# Case Study: An Antibody Fv Against dTDP-4-dehydrorhamnose 3,5-epimerase

The target is dTDP-4-dehydrorhamnose 3,5-epimerase, with the sequence: MEEQNPILLRGGLSVDDRGTVCFVNDFNFEGVKRFYTVENHKQGFVRAWHAHKKEAKYVMVVKGSAVVGAVKIDNWENPAKDLKVNRFVLSEKNPSVLFIPSGYANGFMSLSDDTKIIFFSTSELKDSLNDDIRYDAHYWEAWQVEER

The starting binder is an antibody Fv, its VH and VL each numbered sequentially along the chain shown: VH: QVQLVQSGGEVKKPGASVKVSCKASGYTSDDPYVSWVRQAPGQGLEWMGWIDFDDGMTNYEQKFQGRVTMTTDTSTGTAYMELRSLTSDDTAVYYCARRSPSDDGAIGVYIMAVWGQGTTVTVSS VL: DIQLTQSPDSLAVSLGERATINCKSSQSLNDWEHQLHFLAWYQQKPGQPPKLLIYWASDRASGVPDRFSGSGSGTDFTLTISSLQAEDVAVYYCQQSASNRFTFGGGTKVDIK

A model of the two together, with the target as the first chain:
């Protein structure tokens, strides 16, 4: 049985005396039907967990940095509390697009003030509203940054 | 015109269970969700939870978790809510509610557009 | 948990006059994923089930007279009845669905002065 995992599409920066060009050339818009942006005013603010049976997401941090979590749901009614959290650090300083497949819960925590994130979605708004399952933001703990 | 018809009123003793039914006339398969809301005498509305008709997924209000069971019978278009370990605090009118059957199915699970007539449950000590 | 506080608890308004009902949420009801305010208004007349009036803060449900309007954003929401009619005597409830645990406001009773 083949299961789809989150995929990190890495990009890059070009810098010269005019400024910076940020790009993720491996990202393809095929299947993307809408997008939205989210900005957190303060570092440490969490937005989680939203889950979809049919909708998938592509996620990019366009300003600042964030931790993005993705959890594959085993039981939609009462998912296990010890499920693996696929945890990614996304940053404007290391451009990338994270693909989060359908069947996952997603969330993020800003790591800097005024962090801006763009989400590309494979569902139209109407379909997303009919495919919207939510769990408490601390149902899976993904938001602690450990000293190392 | 969609109507939700609920089972008749019931009188119960503390510690008993009650099972309320809710049947839709004119039900269509593009409206999979049923919410349950109760109202104690002289009080406001209290959401209890919802059930997805298509896959049986439930989402219960925390205070009812462990005491409530919501089920469906797709062959008859009937939803059920069972509340166990009744106390006098459970005396209320119990409503089922659904979103309106939609021409395009666009209204999400968050809208309670069609309501049943209510079922009065009295728990006398 | 998201708490909704309605004000006033009761309101008496002359026929044809404007009635204004407020609902304040302990948290923002703006859904960051869908950019909608997940706030609904219901009317409940004595002995009847509730009736949906407004959803997504400002969208009028089918068959609801245009004298009913909803407004607001974030944490502060208002239901307005622009010209009160006799049949509008009821209790009005706001309801949030921005979280898994839906909640209702405490209700506002509207009467004719």
């Amino acid at each position: 049985m083949e299961e789809q995992n989150p995929i990190l599409l890495r990009g890059g920066l070009s810098v010269d005396d005019r400024g910076t060009v940020c790009f993720v050339n491996d990202f393809n818009f095929e299947g993307v039907k809408r997008f939205y942006t989210v900005e957190n005013h303060k570092q440490g603010f969490v937005r989680a967990w939203h889950a979809h049976k049919k909708e998938a997401k592509y996620v990019m941090v366009v300003k600042g940095s964030a931790v993005v979590g993705a959890v594959k749901i085993d039981n939609w009614e009462n998912p296990a509390k010890d499920l693996k959290v696929n945890r990614f650090v996304l940053s404007e300083k290391n451009p990338s697009v994270l693909f989060i497949p359908s069947g996952y819960a997603n969330g993020f925590m800003s790591l800097s003030d005024d962090t801006k994130i763009i989400f590309f979605s494979t569902s139209e708004l109407k379909d997303s509203l009919n495919d919207d399952i939510r769990y408490d933001a601390h149902y899976w703990e993904a938001w602690q940054v450990e000293e190392r | 015109q969609v109507q939700l018809v609920q089972s008749g009123g019931e009188v119960k003793k503390p510690g008993a269970s009650v099972k309320v039914s809710c049947k839709a006339s004119g039900y269509t398969s593009d409206d999979p969700y049923v919410s349950w809301v109760r109202q104690a005498p002289g009080q406001g509305l209290e959401w209890m939870g919802w059930i997805d008709f298509d896959d049986g997924m439930t989402n219960y209000e925390q205070k009812f978790q462990g005491r409530v069971t919501m089920t469906t019978d797709t062959s008859t278009g009937t939803a059920y809510m069972e509340l166990r370990s009744l106390t006098s605090d459970d005396t209320a009118v119990y409503y089922c509610a659904r979103r309106s059957p939609s021409d395009d199915g666009a209204i999400g699970v968050y809208i309670m557009a069609v309501w049943g007539q209510g079922t009065t449950v009295t728990v006398s000590s | 948990d998201i708490q909704l506080t309605q004000s006033p608890d009761s309101l008496a308004v002359s026929l044809g006059e404007r009635a204004t009902i407020n609902c304040k949420s302990s948290q923002s009801l703006n859904d960051w994923e869908h950019q909608l305010h997940f706030l609904a208004w219901y009317q409940q007349k004595p002995g009847q089930p509730p009736k949906l009036l407004i959803y997504w803060a400002s969208d009028r449900a089918s068959g609801v007279p245009d004298r009913f309007s909803g407004s607001g954003s974030g944490t502060d929401f208002t239901l307005t009845i622009s010209s009160l009619q006799a049949e509008d005597v009821a209790v009005y409830y706001c309801q949030q669905s921005a979280s898994n645990r839906f909640t209702f406001g405490g209700g506002t009773k509207v009467d004719i002065k």

Every structure and every change in binding described here was computed; none was measured.

## VH V109T with VL A98G and N100F

This variant changed the third CDR of each chain: V109T in VH, A98G and N100F in VL. The parent sequence had no reliably modelled placement on the target, so the roles of the old residues could not be stated.

The three mutations together, within the binding region of the binder, were predicted to disfavor binding to the target. The variant had no dependable pose either, so the contacts do not explain the decline, and the parent sequence was kept.

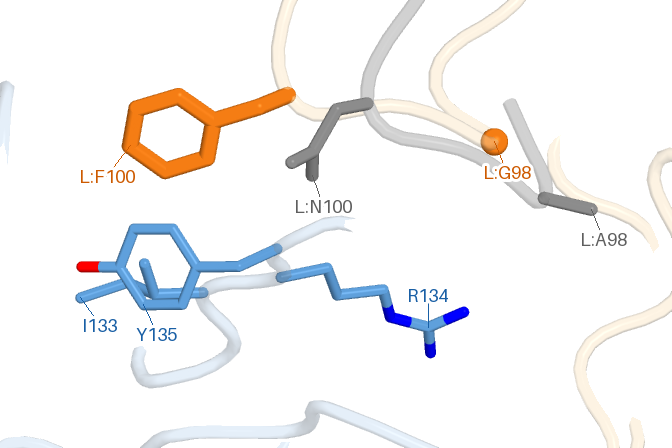
Close-up of VL N100F and A98G, with target residues I133, R134 and Y135 (old side chains gray, new ones orange, target blue). In every panel, a dashed line is a polar contact in that particular model; the text follows the consensus of the predictions, so the two can differ.

## VH A106S with VL N100R

Two mutations were combined: A106S in CDR-H3 and N100R in CDR-L3. The old contacts were again unknown, for want of a trustworthy pose.

Binding of the target by this binder after A106S and N100R was predicted to improve, and the variant became the new parent sequence. In the model, VL R100 formed a salt bridge with target D132, although it also lay near the like-charged R134. VH S106 made only slight contact with K126 and L129. The pairing of opposite charges at D132 probably helped, but the two mutations were not separated.

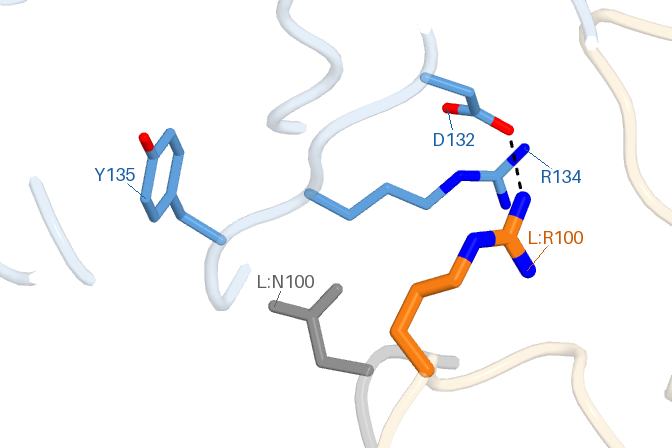
Close-up of VL N100R, with target residues D132, R134 and Y135.

## VH R99K and Y110D with VL R100K

This variant carried R99K and Y110D in CDR-H3 and R100K in CDR-L3. In the parent sequence, VH R99 hydrogen-bonded to target N130. VH Y110 packed against D132 and its side chain hydrogen-bonded to that residue's backbone, while VL R100 held its salt bridge to D132.

R99K, Y110D and R100K, when placed in the parent sequence, were predicted to shift binding unfavorably, and they were not carried forward. No reliable contacts could be assigned to the new residues. One plausible contributor is Y110D, which would bring a negative charge toward the acidic D132, but the blame cannot be divided among the three.

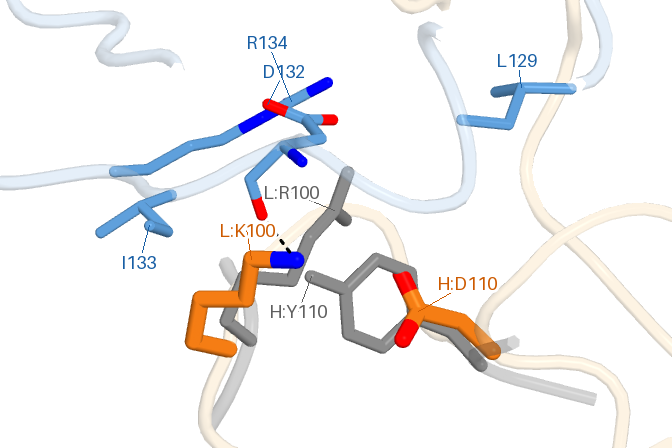
Close-up of VL R100K and VH Y110D, with target residues L129, D132, I133 and R134.

## VH Y110H

Here Y110H, in CDR-H3, was tested alone. The tyrosine it replaced packed on target D132 and hydrogen-bonded to its backbone.

The predicted effect of Y110H on binding was favorable, and the mutation was carried forward. H110 still packed on D132 and now hydrogen-bonded to its side chain. Elsewhere, VH Y33 gained a hydrogen bond to the backbone of N130 and VL F38 packed on L129 and R134, while VL W32 lost contacts with V38 and H50. A likely reason is that histidine, polar and able to carry positive charge, suits an acidic neighbor.

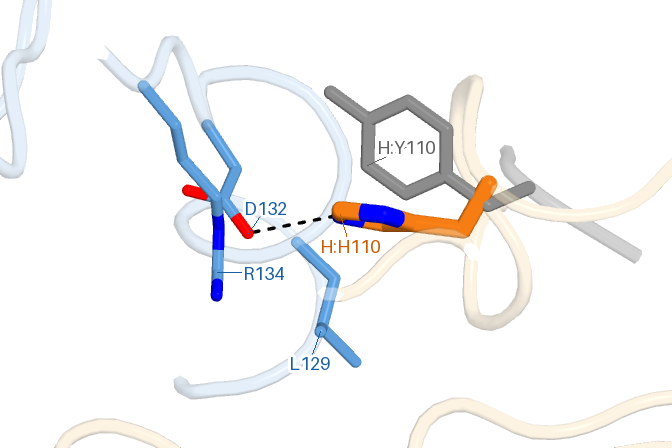
Close-up of VH Y110H, with target residues L129, D132 and R134.

## VH T58Y, G105T and S106R

Three VH mutations were combined: T58Y in CDR-H2, and G105T and S106R in CDR-H3. T58 hydrogen-bonded to target E77 through both its backbone and its side chain. G105 and S106 lay lightly against K126 and L129, with G105 also near N130.

The thing to know about this trio is that it was predicted to weaken the interaction with the target severely; the parent sequence stayed in place. Y58 kept a side-chain hydrogen bond to E77 and packed on it, but the backbone bond was gone. T105 grazed K126, and R106 had no lasting contact. Arginine's positive charge near K126 may have contributed, though the mutations were not tested apart.

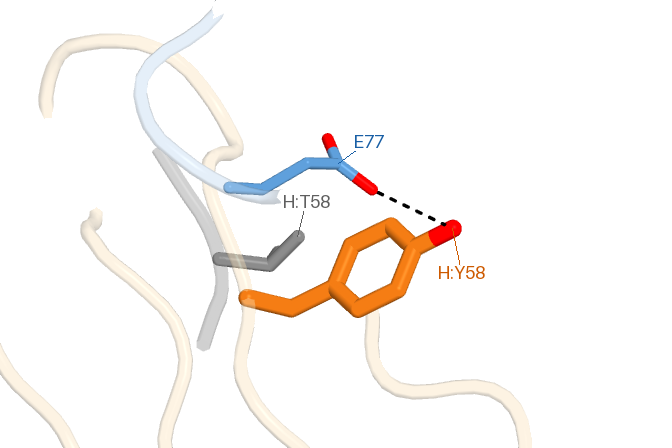
Close-up of VH T58Y, with target residue E77.

## VH T58S with VL A98D and R100S

This variant joined T58S in CDR-H2 to A98D and R100S in CDR-L3. T58 made its two hydrogen bonds to target E77, and the backbone of VL A98 bonded to R134. The side chain of VL R100 now hydrogen-bonded to the backbones of W76, E77 and R134 and packed on R134 and Y135.

As for T58S, A98D and R100S, the binder was predicted to end up binding far worse, and all three were dropped. No trustworthy placement remained. Serine is much shorter than arginine and uncharged, so the loss of R100's broad contacts is a reasonable suspect, but not an isolated one.

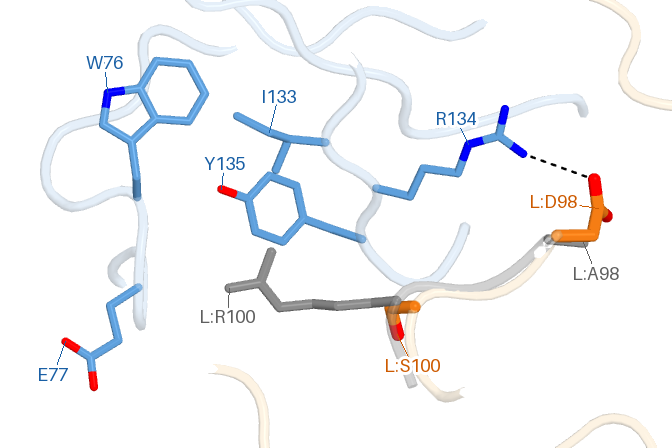
Close-up of VL R100S and A98D, with target residues W76, E77, I133, R134 and Y135.

## VH Y33L

Y33L changed a single residue in CDR-H1. The tyrosine side chain hydrogen-bonded to the backbone of target N130.

Y33L, within the binding region of the binder, was predicted to disfavor binding strongly, and the parent sequence was retained. The model gave no dependable contacts for L33. Leucine has no polar group with which to replace the tyrosine's hydrogen bond, which probably explains at least part of the loss.

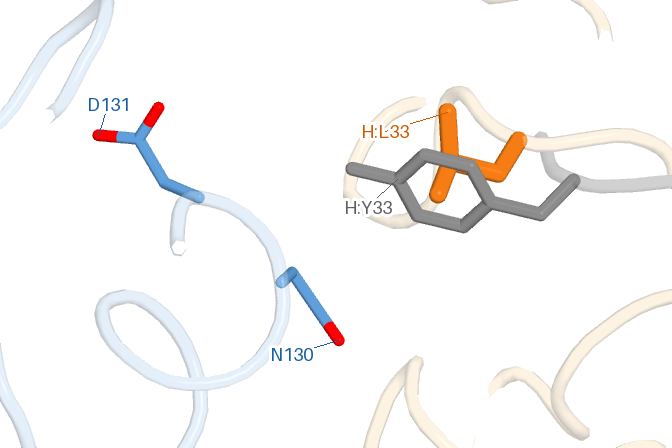
Close-up of VH Y33L, with target residues N130 and D131.

## VH G105S with VL D31S

This pair placed G105S in CDR-H3 and D31S in CDR-L1. G105 made slight contact with target K126, L129 and N130, whereas VL D31 formed a salt bridge with R134.

Binding of the target by this binder after G105S and D31S was predicted to deteriorate greatly, so neither was kept. The pose was no longer reliable. Serine cannot supply the negative charge that D31 offered to R134, a likely cause, although G105S was changed at the same time.

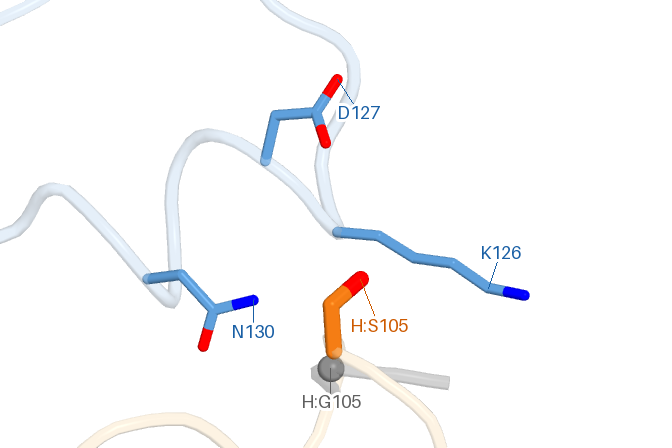
Close-up of VH G105S, with target residues K126, D127 and N130.

## VH V34A, S100D and I107F

Three VH positions changed: V34A in CDR-H1, and S100D and I107F in CDR-H3. None of the old residues had a lasting contact with the target.

V34A, S100D and I107F, when placed in the parent sequence, were predicted to shift binding favorably, and all three were carried forward. F107 packed on target K126, and the backbone of neighboring G108 gained a hydrogen bond to N130. A34 and D100 remained without steady contacts. The larger, aromatic side chain at 107 probably offered more surface for packing, but the gain belongs to the set.

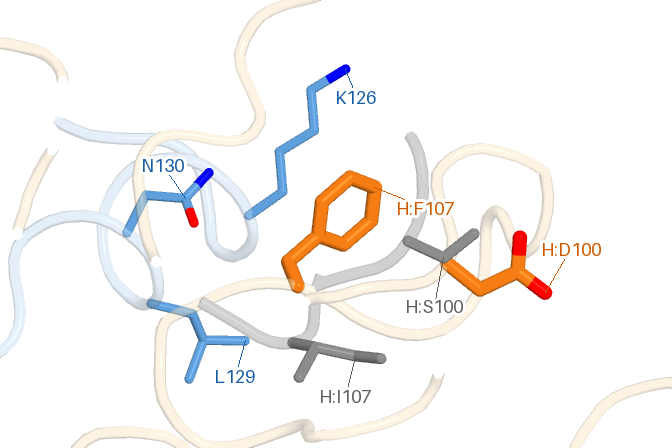
Close-up of VH I107F and S100D, with target residues K126, L129 and N130.

## VH Y33W

Y33W returned to CDR-H1. In the parent sequence, Y33 packed on target N130 and its side chain hydrogen-bonded to that residue's backbone.

The predicted effect of Y33W on binding was detrimental, and the mutation was not kept. W33 held no steady contact with the target. Tryptophan is aromatic but larger and lacks tyrosine's hydroxyl, so aromatic character alone was apparently not enough here.

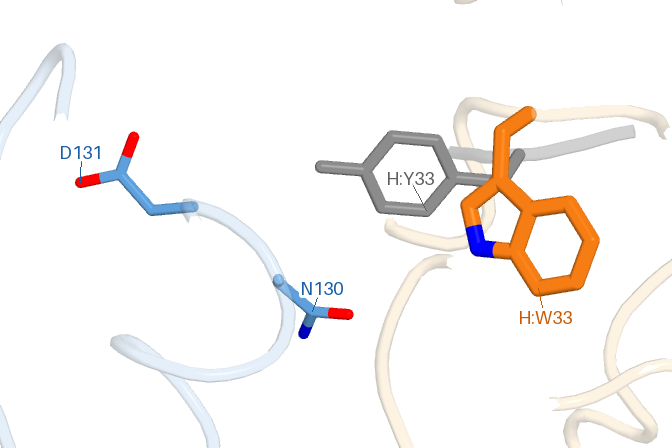
Close-up of VH Y33W, with target residues N130 and D131.

## VH D52N and G105Q with VL L29V

This variant combined D52N in CDR-H2, G105Q in CDR-H3 and L29V in CDR-L1. D52 lay only lightly against target K53; G105 and L29 had no steady contact.

The thing to know about D52N, G105Q and L29V is that together they were predicted to strengthen the interaction with the target, and they entered the parent sequence. None of the new residues held a lasting contact. Instead, VH D30 gained a salt bridge with K126 and VL W32 packed on V38. How the mutations might have produced those changes is not evident from the contacts.

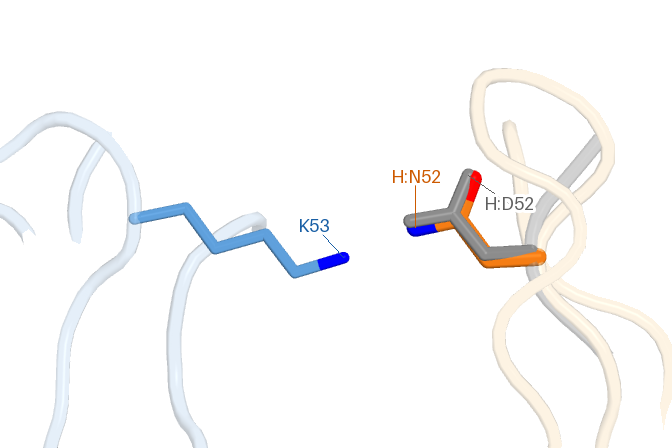
Close-up of VH D52N, with target residue K53.

## VH M57E

M57E altered one residue in CDR-H2, where methionine packed on target W76 and I133.

As for M57E, the binder was predicted to end up binding far worse, and the parent sequence was kept. E57 formed a salt bridge with K53, yet the packing on W76 and I133 disappeared, as did backbone hydrogen bonds from VH D30 to N130 and from T58 to E77. The likely reason is that a charged side chain poorly replaces a nonpolar one beside W76 and I133.

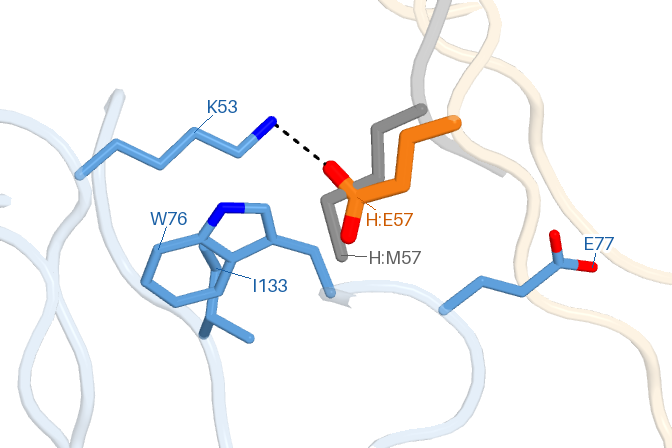
Close-up of VH M57E, with target residues K53, W76, E77 and I133.

## VH M57L, R99G and D103E

M57L in CDR-H2 was joined by R99G and D103E in CDR-H3. M57 packed on target W76 and I133; R99 and D103 had no steady contact.

M57L, R99G and D103E, within the binding region of the binder, were predicted to disfavor binding, and none was carried forward. L57 preserved the nonpolar packing and also reached E77. However, D30 lost its salt bridge with K126 and its backbone bond to N130, and T58 lost its backbone bond to E77. The contacts do not show which mutation was responsible.

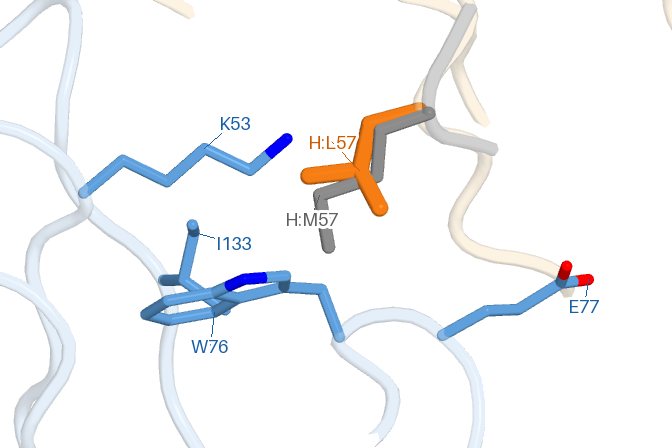
Close-up of VH M57L, with target residues K53, W76, E77 and I133.

## VH R99G

R99G, in CDR-H3, was then tested alone. The arginine had no steady contact with the target in the parent sequence.

Binding of the target by this binder after R99G was predicted to deteriorate, and the arginine was retained. G99 made no lasting contact either; the one recorded loss was the backbone hydrogen bond from D30 to N130. That leaves the decline largely unexplained, though R99G may also have contributed to the preceding variant's result.

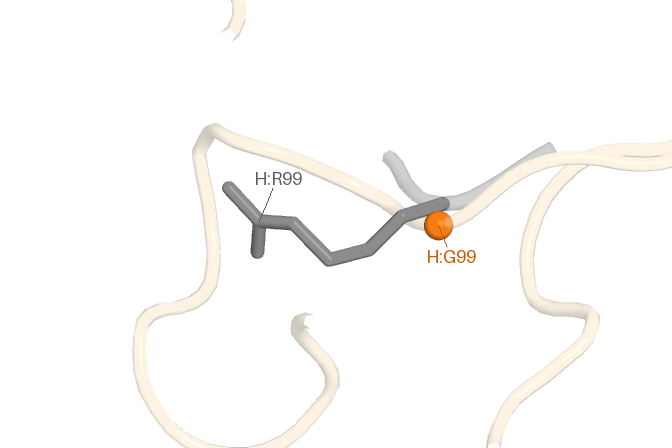
Close-up of VH R99G; no target residue is close enough to be drawn.

## The Best Design

The best design overall was the parent sequence established by D52N, G105Q and L29V, which was predicted to bind far better than the starting Fv: VH: QVQLVQSGGEVKKPGASVKVSCKASGYTSDDPYASWVRQAPGQGLEWMGWINFDDGMTNYEQKFQGRVTMTTDTSTGTAYMELRSLTSDDTAVYYCARRDPSDDQSFGVHIMAVWGQGTTVTVSS VL: DIQLTQSPDSLAVSLGERATINCKSSQSVNDWEHQLHFLAWYQQKPGQPPKLLIYWASDRASGVPDRFSGSGSGTDFTLTISSLQAEDVAVYYCQQSASRRFTFGGGTKVDIK

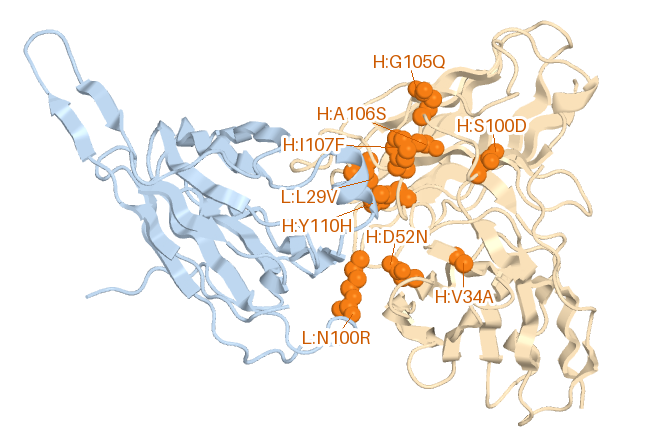
The whole final complex, with the target pale blue, the binder pale orange, and side chains that differ from the start shown as orange spheres.

## What This Target Wants From a Binder

The predictions favor a tyrosine at VH 33, bonded to the backbone of target N130: both leucine and tryptophan, each tested alone, were disfavored. At VH 110, histidine beside D132 was favored over tyrosine, while aspartate fared poorly in a combined variant. At VH 57, a nonpolar side chain suits W76 and I133. Glutamate was strongly disfavored despite its new salt bridge, and leucine remains unresolved because it was tested only with other changes.

Charge matters around the rim. VL D31 pairs with R134, VH D30 with K126 and VH D55 with K53. Arginine at VL 100 appeared in a favored pair, and its replacements by lysine and serine appeared in disfavored sets, so keeping it is sensible but not proven. The same caution applies to threonine at VH 58, which bonds to E77, and to phenylalanine at VH 107, which packs on K126 and L129. VH R99 is worth keeping even though its contacts do not explain why.

In the final model, CDR-L1 also fills much of the interface. W32 packs among Y36, V38, H50, F108 and F119, while E33 pairs with K57 and bonds to H50 and H52. These two residues were never varied, so their importance is inferred from contacts alone. The predictions advise against losing the tyrosine at VH 33, placing acid at VH 57, or trading a well-packed residue for a single new salt bridge.